The target is a bacterial antibiotic biosynthesis monooxygenase. Its site combines a helical stretch bearing charged and aromatic side chains, neighboring strands and a loop.

Target sequence: MDLRPVSKGIGIIILVIDGGAGQLPNVIGIGVEHMYVATNRIKVKKGFGKDMEELFRSRGEVAKEPGFIDFELWQQEGVDEHEEYLVVSRWESEEHHNQWTRSDSFKAAHSGPPTDYIMGRGEFSSYQIRLAYPAEK

Starting minibinder, 90 residues in length: SNEESAAELEELAELIDELEDLLEEVAESEGAEQARLYNRAWDLIDEYFDRLNAVAAASPDFARVVRRLKNRLVNMAYNLSIYDGARRRQ

Here is the predicted structure of the unmutated complex.
């Protein structure tokens, strides 16, 4: 008997990915509270948003890092004077993320084409996921 | 000891404040000087991470303070990499 396949919905799949032997009915207590989220808010000169997006498109090596879960690049809506992004990554732990930030892989990934279009300093924030509910049908 | 760890954390906090000043200097510099300061900043980030890890191992009671200081170093790592354009040119 292999562990039962996740029964439905993305919440059940998430529980299985989180390493729990989740069963059919239990979308409660999905275990994401161990996940660490890192965000970096970056302002970009107007007109350089596509350059910013392409920079992250070519940096897929982070997907091989221990503990990496996923990555998203969010564009802030309603900003007129510049373009603004939130770089969002999810990790199995803070230590996995921090080990990556010290790695040669991190330095190489962030040493791409000139970034003179980045305005000022990025703002780093970190989060623990405390509660999540999947959609219900 | 916790007394030794507390003293180390106070020293590291001051050093990290100075490192933030160094990052501004990197951003305002050019050419070979920027490359030198960039490399110096990374050396300090790595050293301070290692010293913070040693404190956490020696004194688990300080884990929250250690995490706060590590987060400052992480922010610097991201910002330092953003301003790396001049160094990458050879």
């Amino acid at each position: 008997m292999d562990l039962r396949p996740v029964s439905k919905g993305i919440g059940i799949i998430i529980l299985v990915i989180d390493g729990g032997a989740g069963q059919l009915p239990n979308v409660i207590g999905i275990g994401v509270e161990h996940m660490y989220v890192a965000t970096n808010r970056i302002k970009v000169k107007k007109g350089f948003g596509k350059d910013m997006e392409e920079l992250f498109r070519s940096r897929g090596e982070v997907a091989k890092e221990p503990g990496f879960i996923d990555f998203e690049l969010w564009q802030q809506e309603g900003v007129d004077e510049h373009e603004e992004y939130l770089v969002v990554s999810r990790w199995e732990s803070e230590e996995h993320h921090n080990q990556w930030t010290r790695s040669d892989s991190f330095k190489a990934a962030h040493s791409g084409p000139p970034t003179d279009y980045i305005m000022g300093r990025g703002e780093f924030s970190s989060y623990q996921i405390r509660l999540a509910y999947p959609a219900e049908k | 000891s916790n007394e030794e760890s507390a003293a180390e954390l106070e020293e590291l906090a001051e050093l990290i404040d100075e490192l933030e000043d160094l990052l501004e200097e990197v951003a305002e510099s050019e050419g070979a000087e920027q490359a030198r300061l960039y490399n110096r900043a990374w050396d300090l980030i790595d050293e301070y991470f290692d010293r913070l890890n040693a404190v956490a191992a020696a004194s688990p009671d300080f884990a929250r303070v250690v995490r706060r200081l590590k987060n400052r170093l992480v922010n610097m790592a991201y910002n330092l990499s953003i301003y790396d354009g001049a160094r990458r040119r050879q």

The structures here were computed, and every outcome is a prediction drawn from a modeled interface, not a measurement. At the start, binder helix 2 lay against target Arg102, Phe106 and Lys107, while helix 3 reached the strands and loop. Each round made substitutions in the best binder so far, called the parent.

Round 1 combined D46W and F49D in helix 2. Binder Asp46 had formed salt bridges with target Arg102 and Lys107, and Phe49 had rested against Asn98 and Arg102. The pair was predicted to diminish binding. Trp46 lay on target Thr101 and Arg102, and Asp49 paired with Arg102. Moving the acid apparently did not repay the loss of the original bridges and packing.

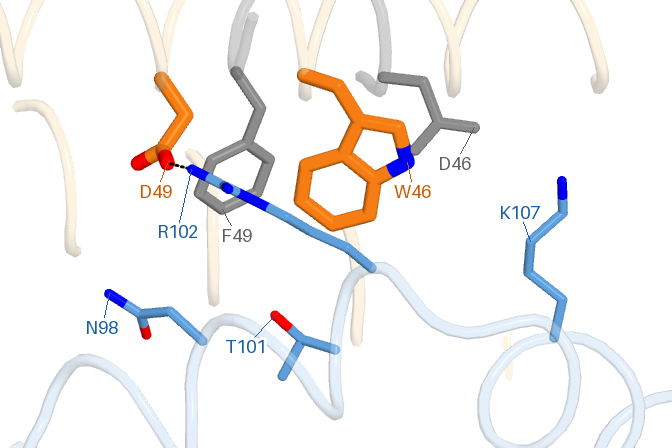
D46W and F49D near target Asn98, Thr101, Arg102 and Lys107, with old side chains gray, new ones orange and target residues blue. The close-ups each come from a single predicted structure, whose polar contacts are dashed; only those that persist from model to model count as bonds in the text.

Round 2 made R67Y and I82F in helix 3. Arg67 had paired with target Glu94, while Ile82 touched Ile118 and made a backbone hydrogen bond to Thr115. Predicted binding was about unchanged, and the parent stayed. Tyr67 traded the salt bridge for a hydrogen bond to target Ser126, and Phe82 added target Ile42, Leu55 and Phe56. Gains and losses may have canceled.

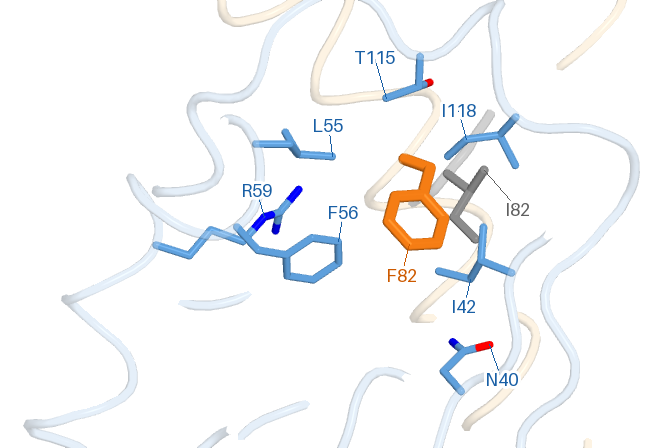
I82F among target Ile42, Leu55, Phe56 and Ile118.

Round 3 tested Y78K and R87K. Binder Tyr78 had nestled among target Asn40, Trp100, Thr101, Phe106 and Phe124 and hydrogen-bonded to His97; loop residue Arg87 had no stable partner. The result was computed to be strongly unfavorable. The binder could not be placed reliably, probably because a charged, flexible lysine cannot replace a ring in this aromatic pocket.

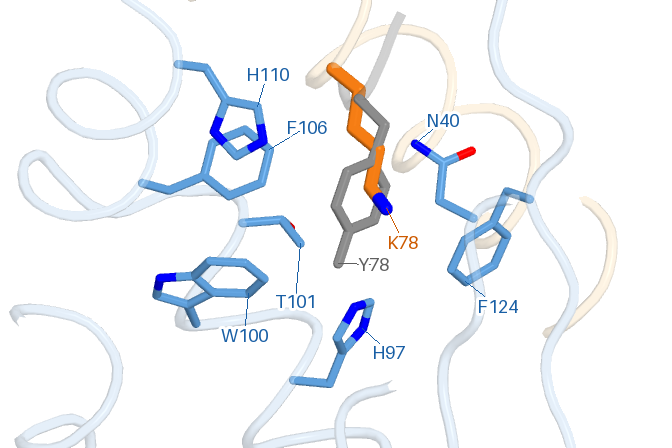
Y78K with target His97, Trp100, Phe106 and Phe124.

In round 4, S81A and R88E altered a helix 3 serine touching target His110 and a loop arginine touching Ser111. They were computed to be neutral and were not kept. The binder shifted, with Ala81 meeting target Phe106 and His110. That packing perhaps offset the contacts lost at binder positions 82 and 88.

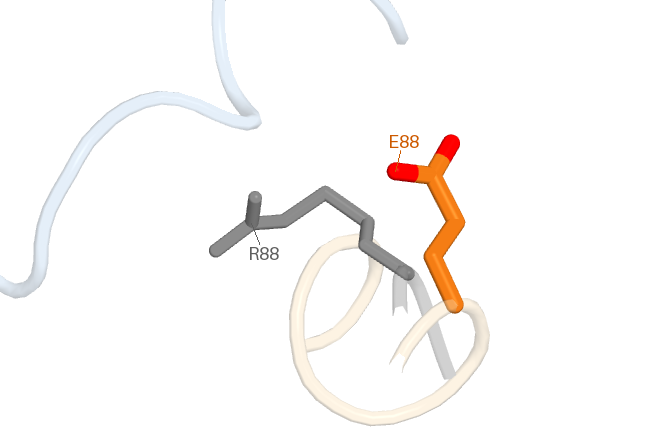
R88E, with the old binder overlaid on the new pose and no target residue near enough to draw.

Round 5 paired K70Y with I82W in helix 3. Lys70 had grazed target Glu95 and Asn98, and Ile82 had engaged Thr115 and Ile118. This was computed to be unfavorable. Tyr70 found no lasting partner, and the binder adopted a different pose, with Trp82 against target Trp100, Phe106 and Phe124, among others. The indole may have been too bulky for the original arrangement.

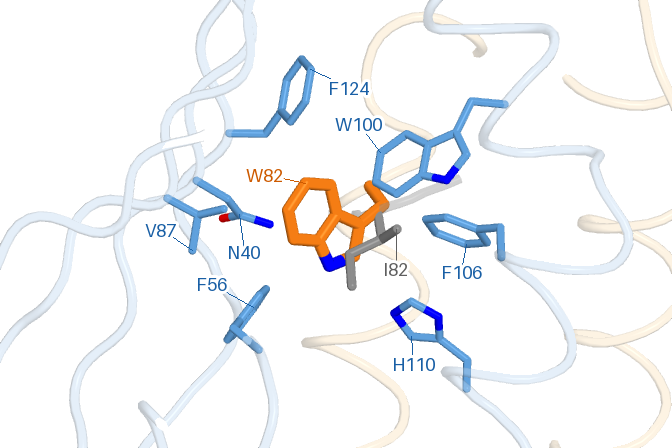
I82W near target Phe56, Trp100, Phe106 and Phe124, with the old binder overlaid on the new pose.

Round 6 introduced A27E in helix 1 and Y38W in helix 2, where neither old residue had consistently reached the target. The substitutions were predicted to boost binding, and this variant became the parent. Glu27 formed a salt bridge with target Arg121, and Trp38 lay against Lys107. Both plausibly widened the interface, illustrating two ways to engage a basic residue: pair with its charge or cover its hydrocarbon stem.

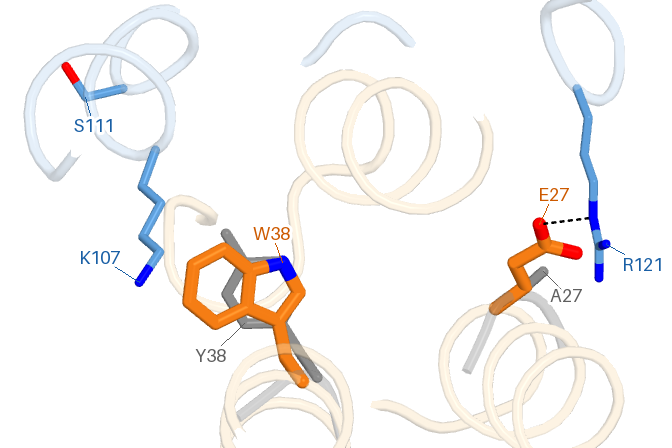
Y38W and A27E with target Lys107, Ser111 and Arg121.

Round 7 tried N79Y and I82V in helix 3. Asn79 had touched target Arg121 and hydrogen-bonded to the Gly122 backbone; Ile82 had contacted target Ile42, Ile118 and Thr115. Predicted binding diminished. Tyr79 kept only Arg121, Val82 merely brushed target His110, and binder Glu27 lost its salt bridge. Lost polar bonds and thinner nonpolar packing could both have contributed.

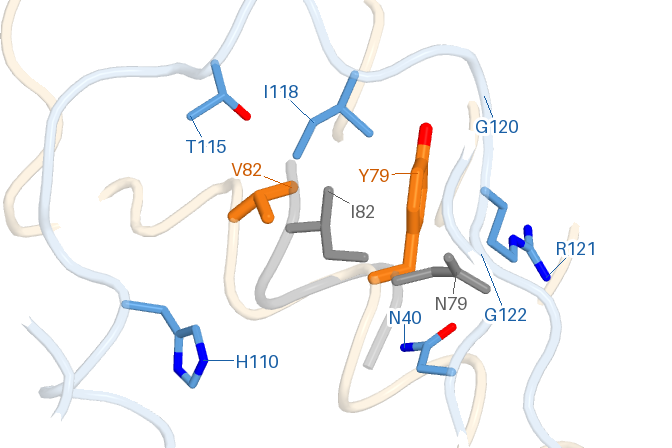
I82V and N79Y near target His110, Ile118, Arg121 and Gly122.

Round 8 brought W42D and R89S. Binder Trp42 in helix 2 had covered target Phe106 and Lys107, whereas Arg89 in the tail had no regular contact. The combination was computed to be unfavorable. Ser89 stayed free, and Asp42 formed salt bridges with target Arg102 and Lys107, suggesting that charge pairing here was worth less than aromatic packing.

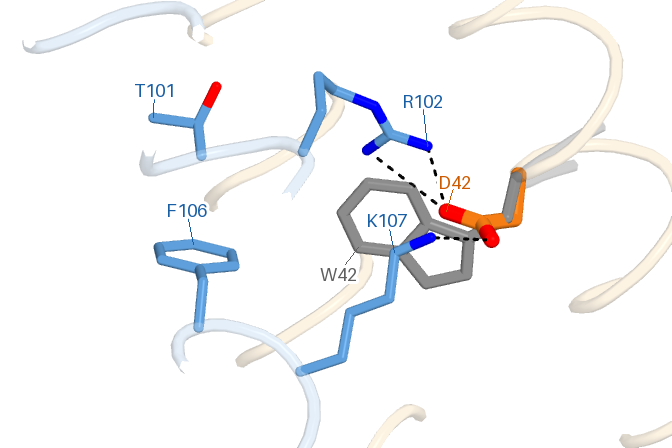
W42D beside target Arg102, Phe106 and Lys107.

Round 9 placed A7E in helix 1 and V66I in helix 3, at positions without persistent target contacts. Predicted binding held level, so the parent remained. Neither new residue engaged the target, which likely explains the indifference.

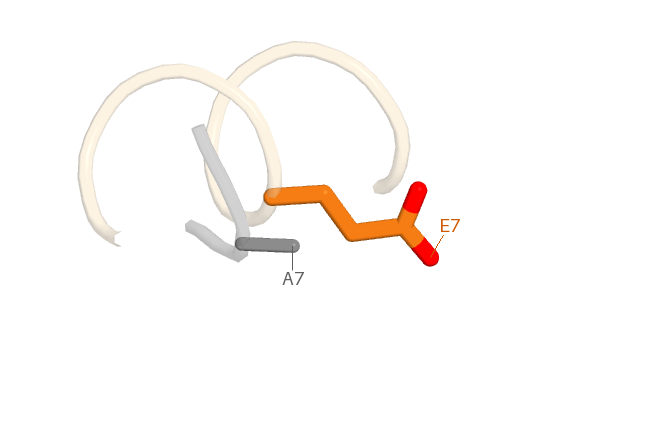
A7E, with no target residue close enough to show.

Round 10 joined R67Y to N79E. Arg67 had bridged to target Glu94, and Asn79 had met Arg121 and Gly122. Together they were predicted to diminish binding greatly. Tyr67 again exchanged its salt bridge for a bond to target Ser126, while Glu79 kept both partners. Binder Leu23 lost target Arg121, and Ile82 lost its bond to Thr115. These contacts do not readily explain so large a drop, though partly burying a charge at position 79 may have been costly.

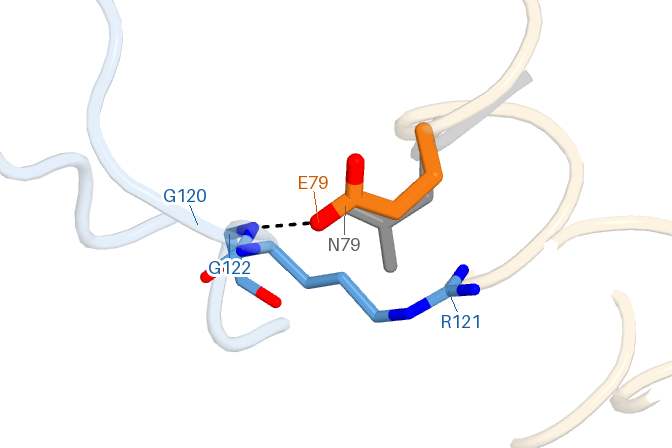
N79E alongside target Gly120, Arg121 and Gly122.

In round 11, N79L replaced the same asparagine, and D84G removed a loop side chain that skimmed target His110. The variant was computed to be unfavorable. Gly84 grazed target Ser111, and Leu79 touched Arg121 without bonding to Gly122. Leucine's side chain cannot hydrogen-bond, and glycine may have loosened the loop.

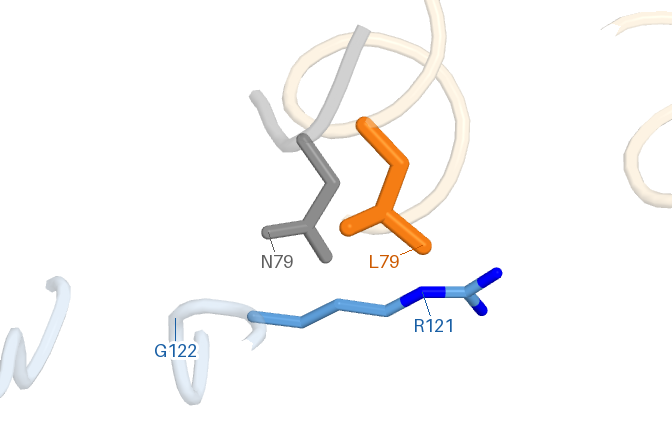
N79L next to target Arg121 and Gly122.

Round 12 combined F49M and I82F. Phe49 had lain against target Asn98 and Arg102, and Ile82 against target Ile42 and Ile118. No clear change was predicted, and the parent stood. In a shifted pose, Met49 kept the same partners, while Phe82 gained target Phe56 but lost the backbone bond to Thr115, possibly an even trade.

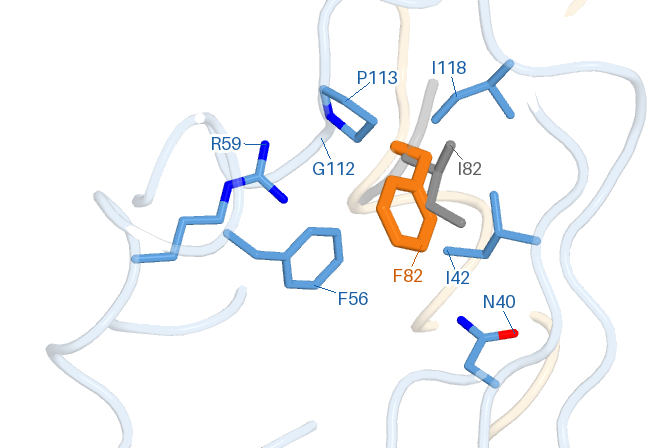
I82F with target Ile42, Phe56 and Ile118.

Round 13 made L23F and E24K in helix 1, where Leu23 leaned on target Arg121 and Glu24 only just reached it. The pair was computed to be neutral and was set aside. Both new residues reproduced the old contacts, suggesting a tolerant edge of the interface.

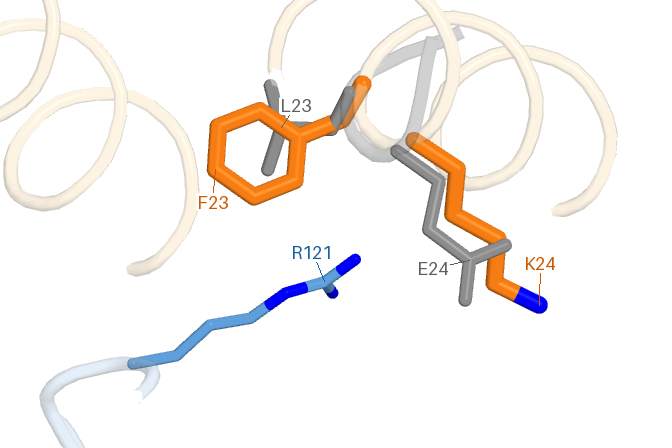
L23F and E24K beside target Arg121.

Round 14 tested D84M and R87N, at loop positions in glancing contact with target His110. Predicted binding hardly moved, leaving the parent in place. Neither replacement held on to the target, so the old contacts probably mattered little.

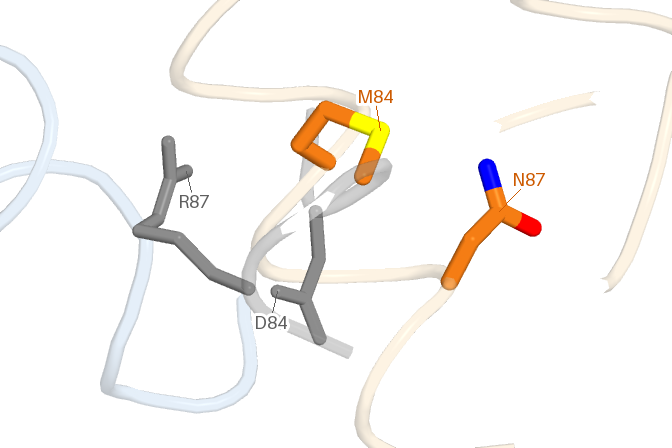
R87N and D84M, with the old binder overlaid on the new pose and no target residue within drawing range.

Round 15 introduced W42F and V74N. Binder Trp42 had covered target Phe106 and Lys107, and Val74 in helix 3 had touched Phe124. This pair was computed to be favorable and was carried forward. Phe42 retained Lys107, while Asn74 stayed against Phe124 and added hydrogen bonds to target Asn98 and Thr101. The amide likely satisfied polar groups that valine could not, although neither substitution was tested alone.

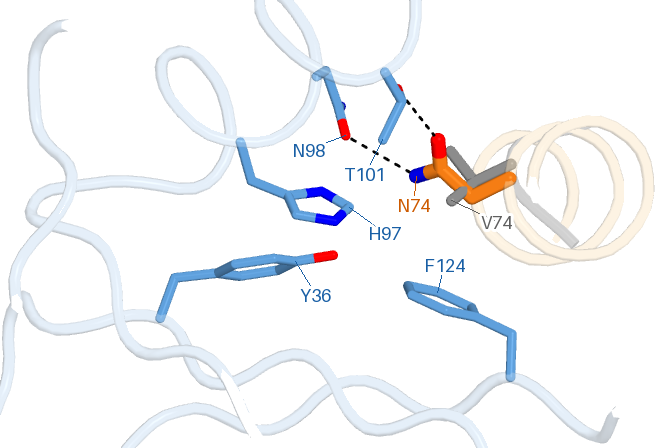
V74N among target Asn98, Thr101 and Phe124.

Round 16 tried N75I and D84Y. Asn75 in helix 3 had rested on target Phe124, and Asp84 now brushed Thr115. The substitutions were predicted to diminish binding. Ile75 still met Phe124, and Tyr84 grazed target Arg121, so the contacts offer little explanation. Asn75 had bonded to the Phe124 backbone in earlier parents, an option that isoleucine's side chain lacks.

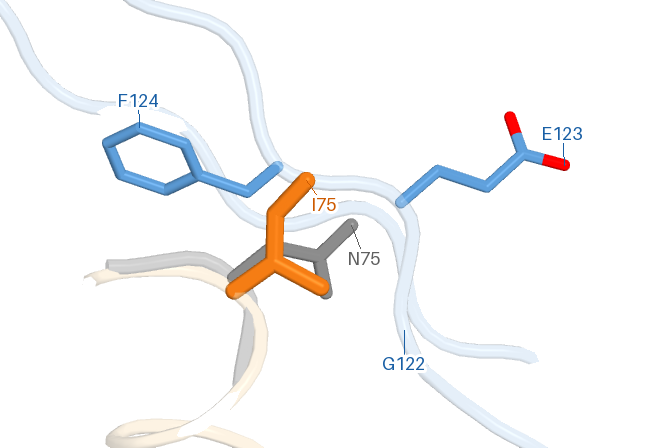
N75I near target Gly122, Glu123 and Phe124.

Round 17 paired M76T with I82F in helix 3. Met76 had no settled target contact, and Ile82 touched target Ile118. The variant was predicted to boost binding and became the parent. Thr76 stayed off the target, while Phe82 packed against target Ile42 and Ile118 and bonded through its backbone to Thr115. The ring plausibly filled this nonpolar patch better. However, I82F had appeared in two neutral pairs, so its companion substitution or the changed parent probably mattered too.

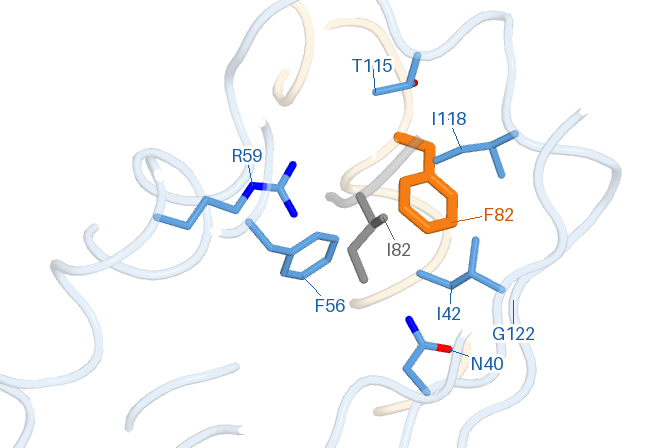
I82F amid target Ile42, Phe56, Thr115 and Ile118.

This variant, carrying A27E, Y38W, W42F, V74N, M76T and I82F, was the best overall and was computed to be far more favorable than the start.

Final sequence: SNEESAAELEELAELIDELEDLLEEVEESEGAEQARLWNRAFDLIDEYFDRLNAVAAASPDFARVVRRLKNRLNNTAYNLSFYDGARRRQ

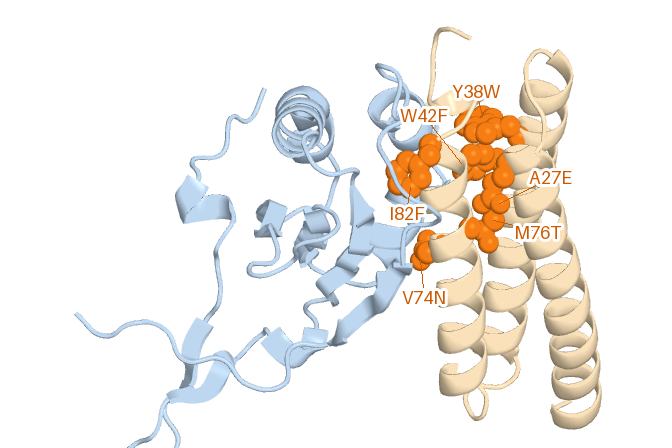
The final complex, with the target pale blue, the binder pale orange and side chains that differ from the start as orange spheres.

Against this target, the predictions favored a helix 3 with Tyr78 in the aromatic pocket and phenylalanine at position 82 against target Ile42 and Ile118. Around them they favored small neutral amides: binder Asn74 for target Asn98 and Thr101, and binder Asn75 and Asn79 for the backbone of Phe124 and Gly122. The target's basic residues were best met by both acids and packing groups: binder Asp46, Asp50 and Phe49 at Arg102, Glu27 and Leu23 at Arg121, and rings at positions 38 and 42 along Lys107.

Because substitutions came in pairs, the cautions are inferences. The predictions favored avoiding lysine at binder position 78, aspartate in place of the rings at 42 and 49, loss of the acid at 46, replacement of Asn75 or Asn79, and anything as small as valine or as large as tryptophan at 82.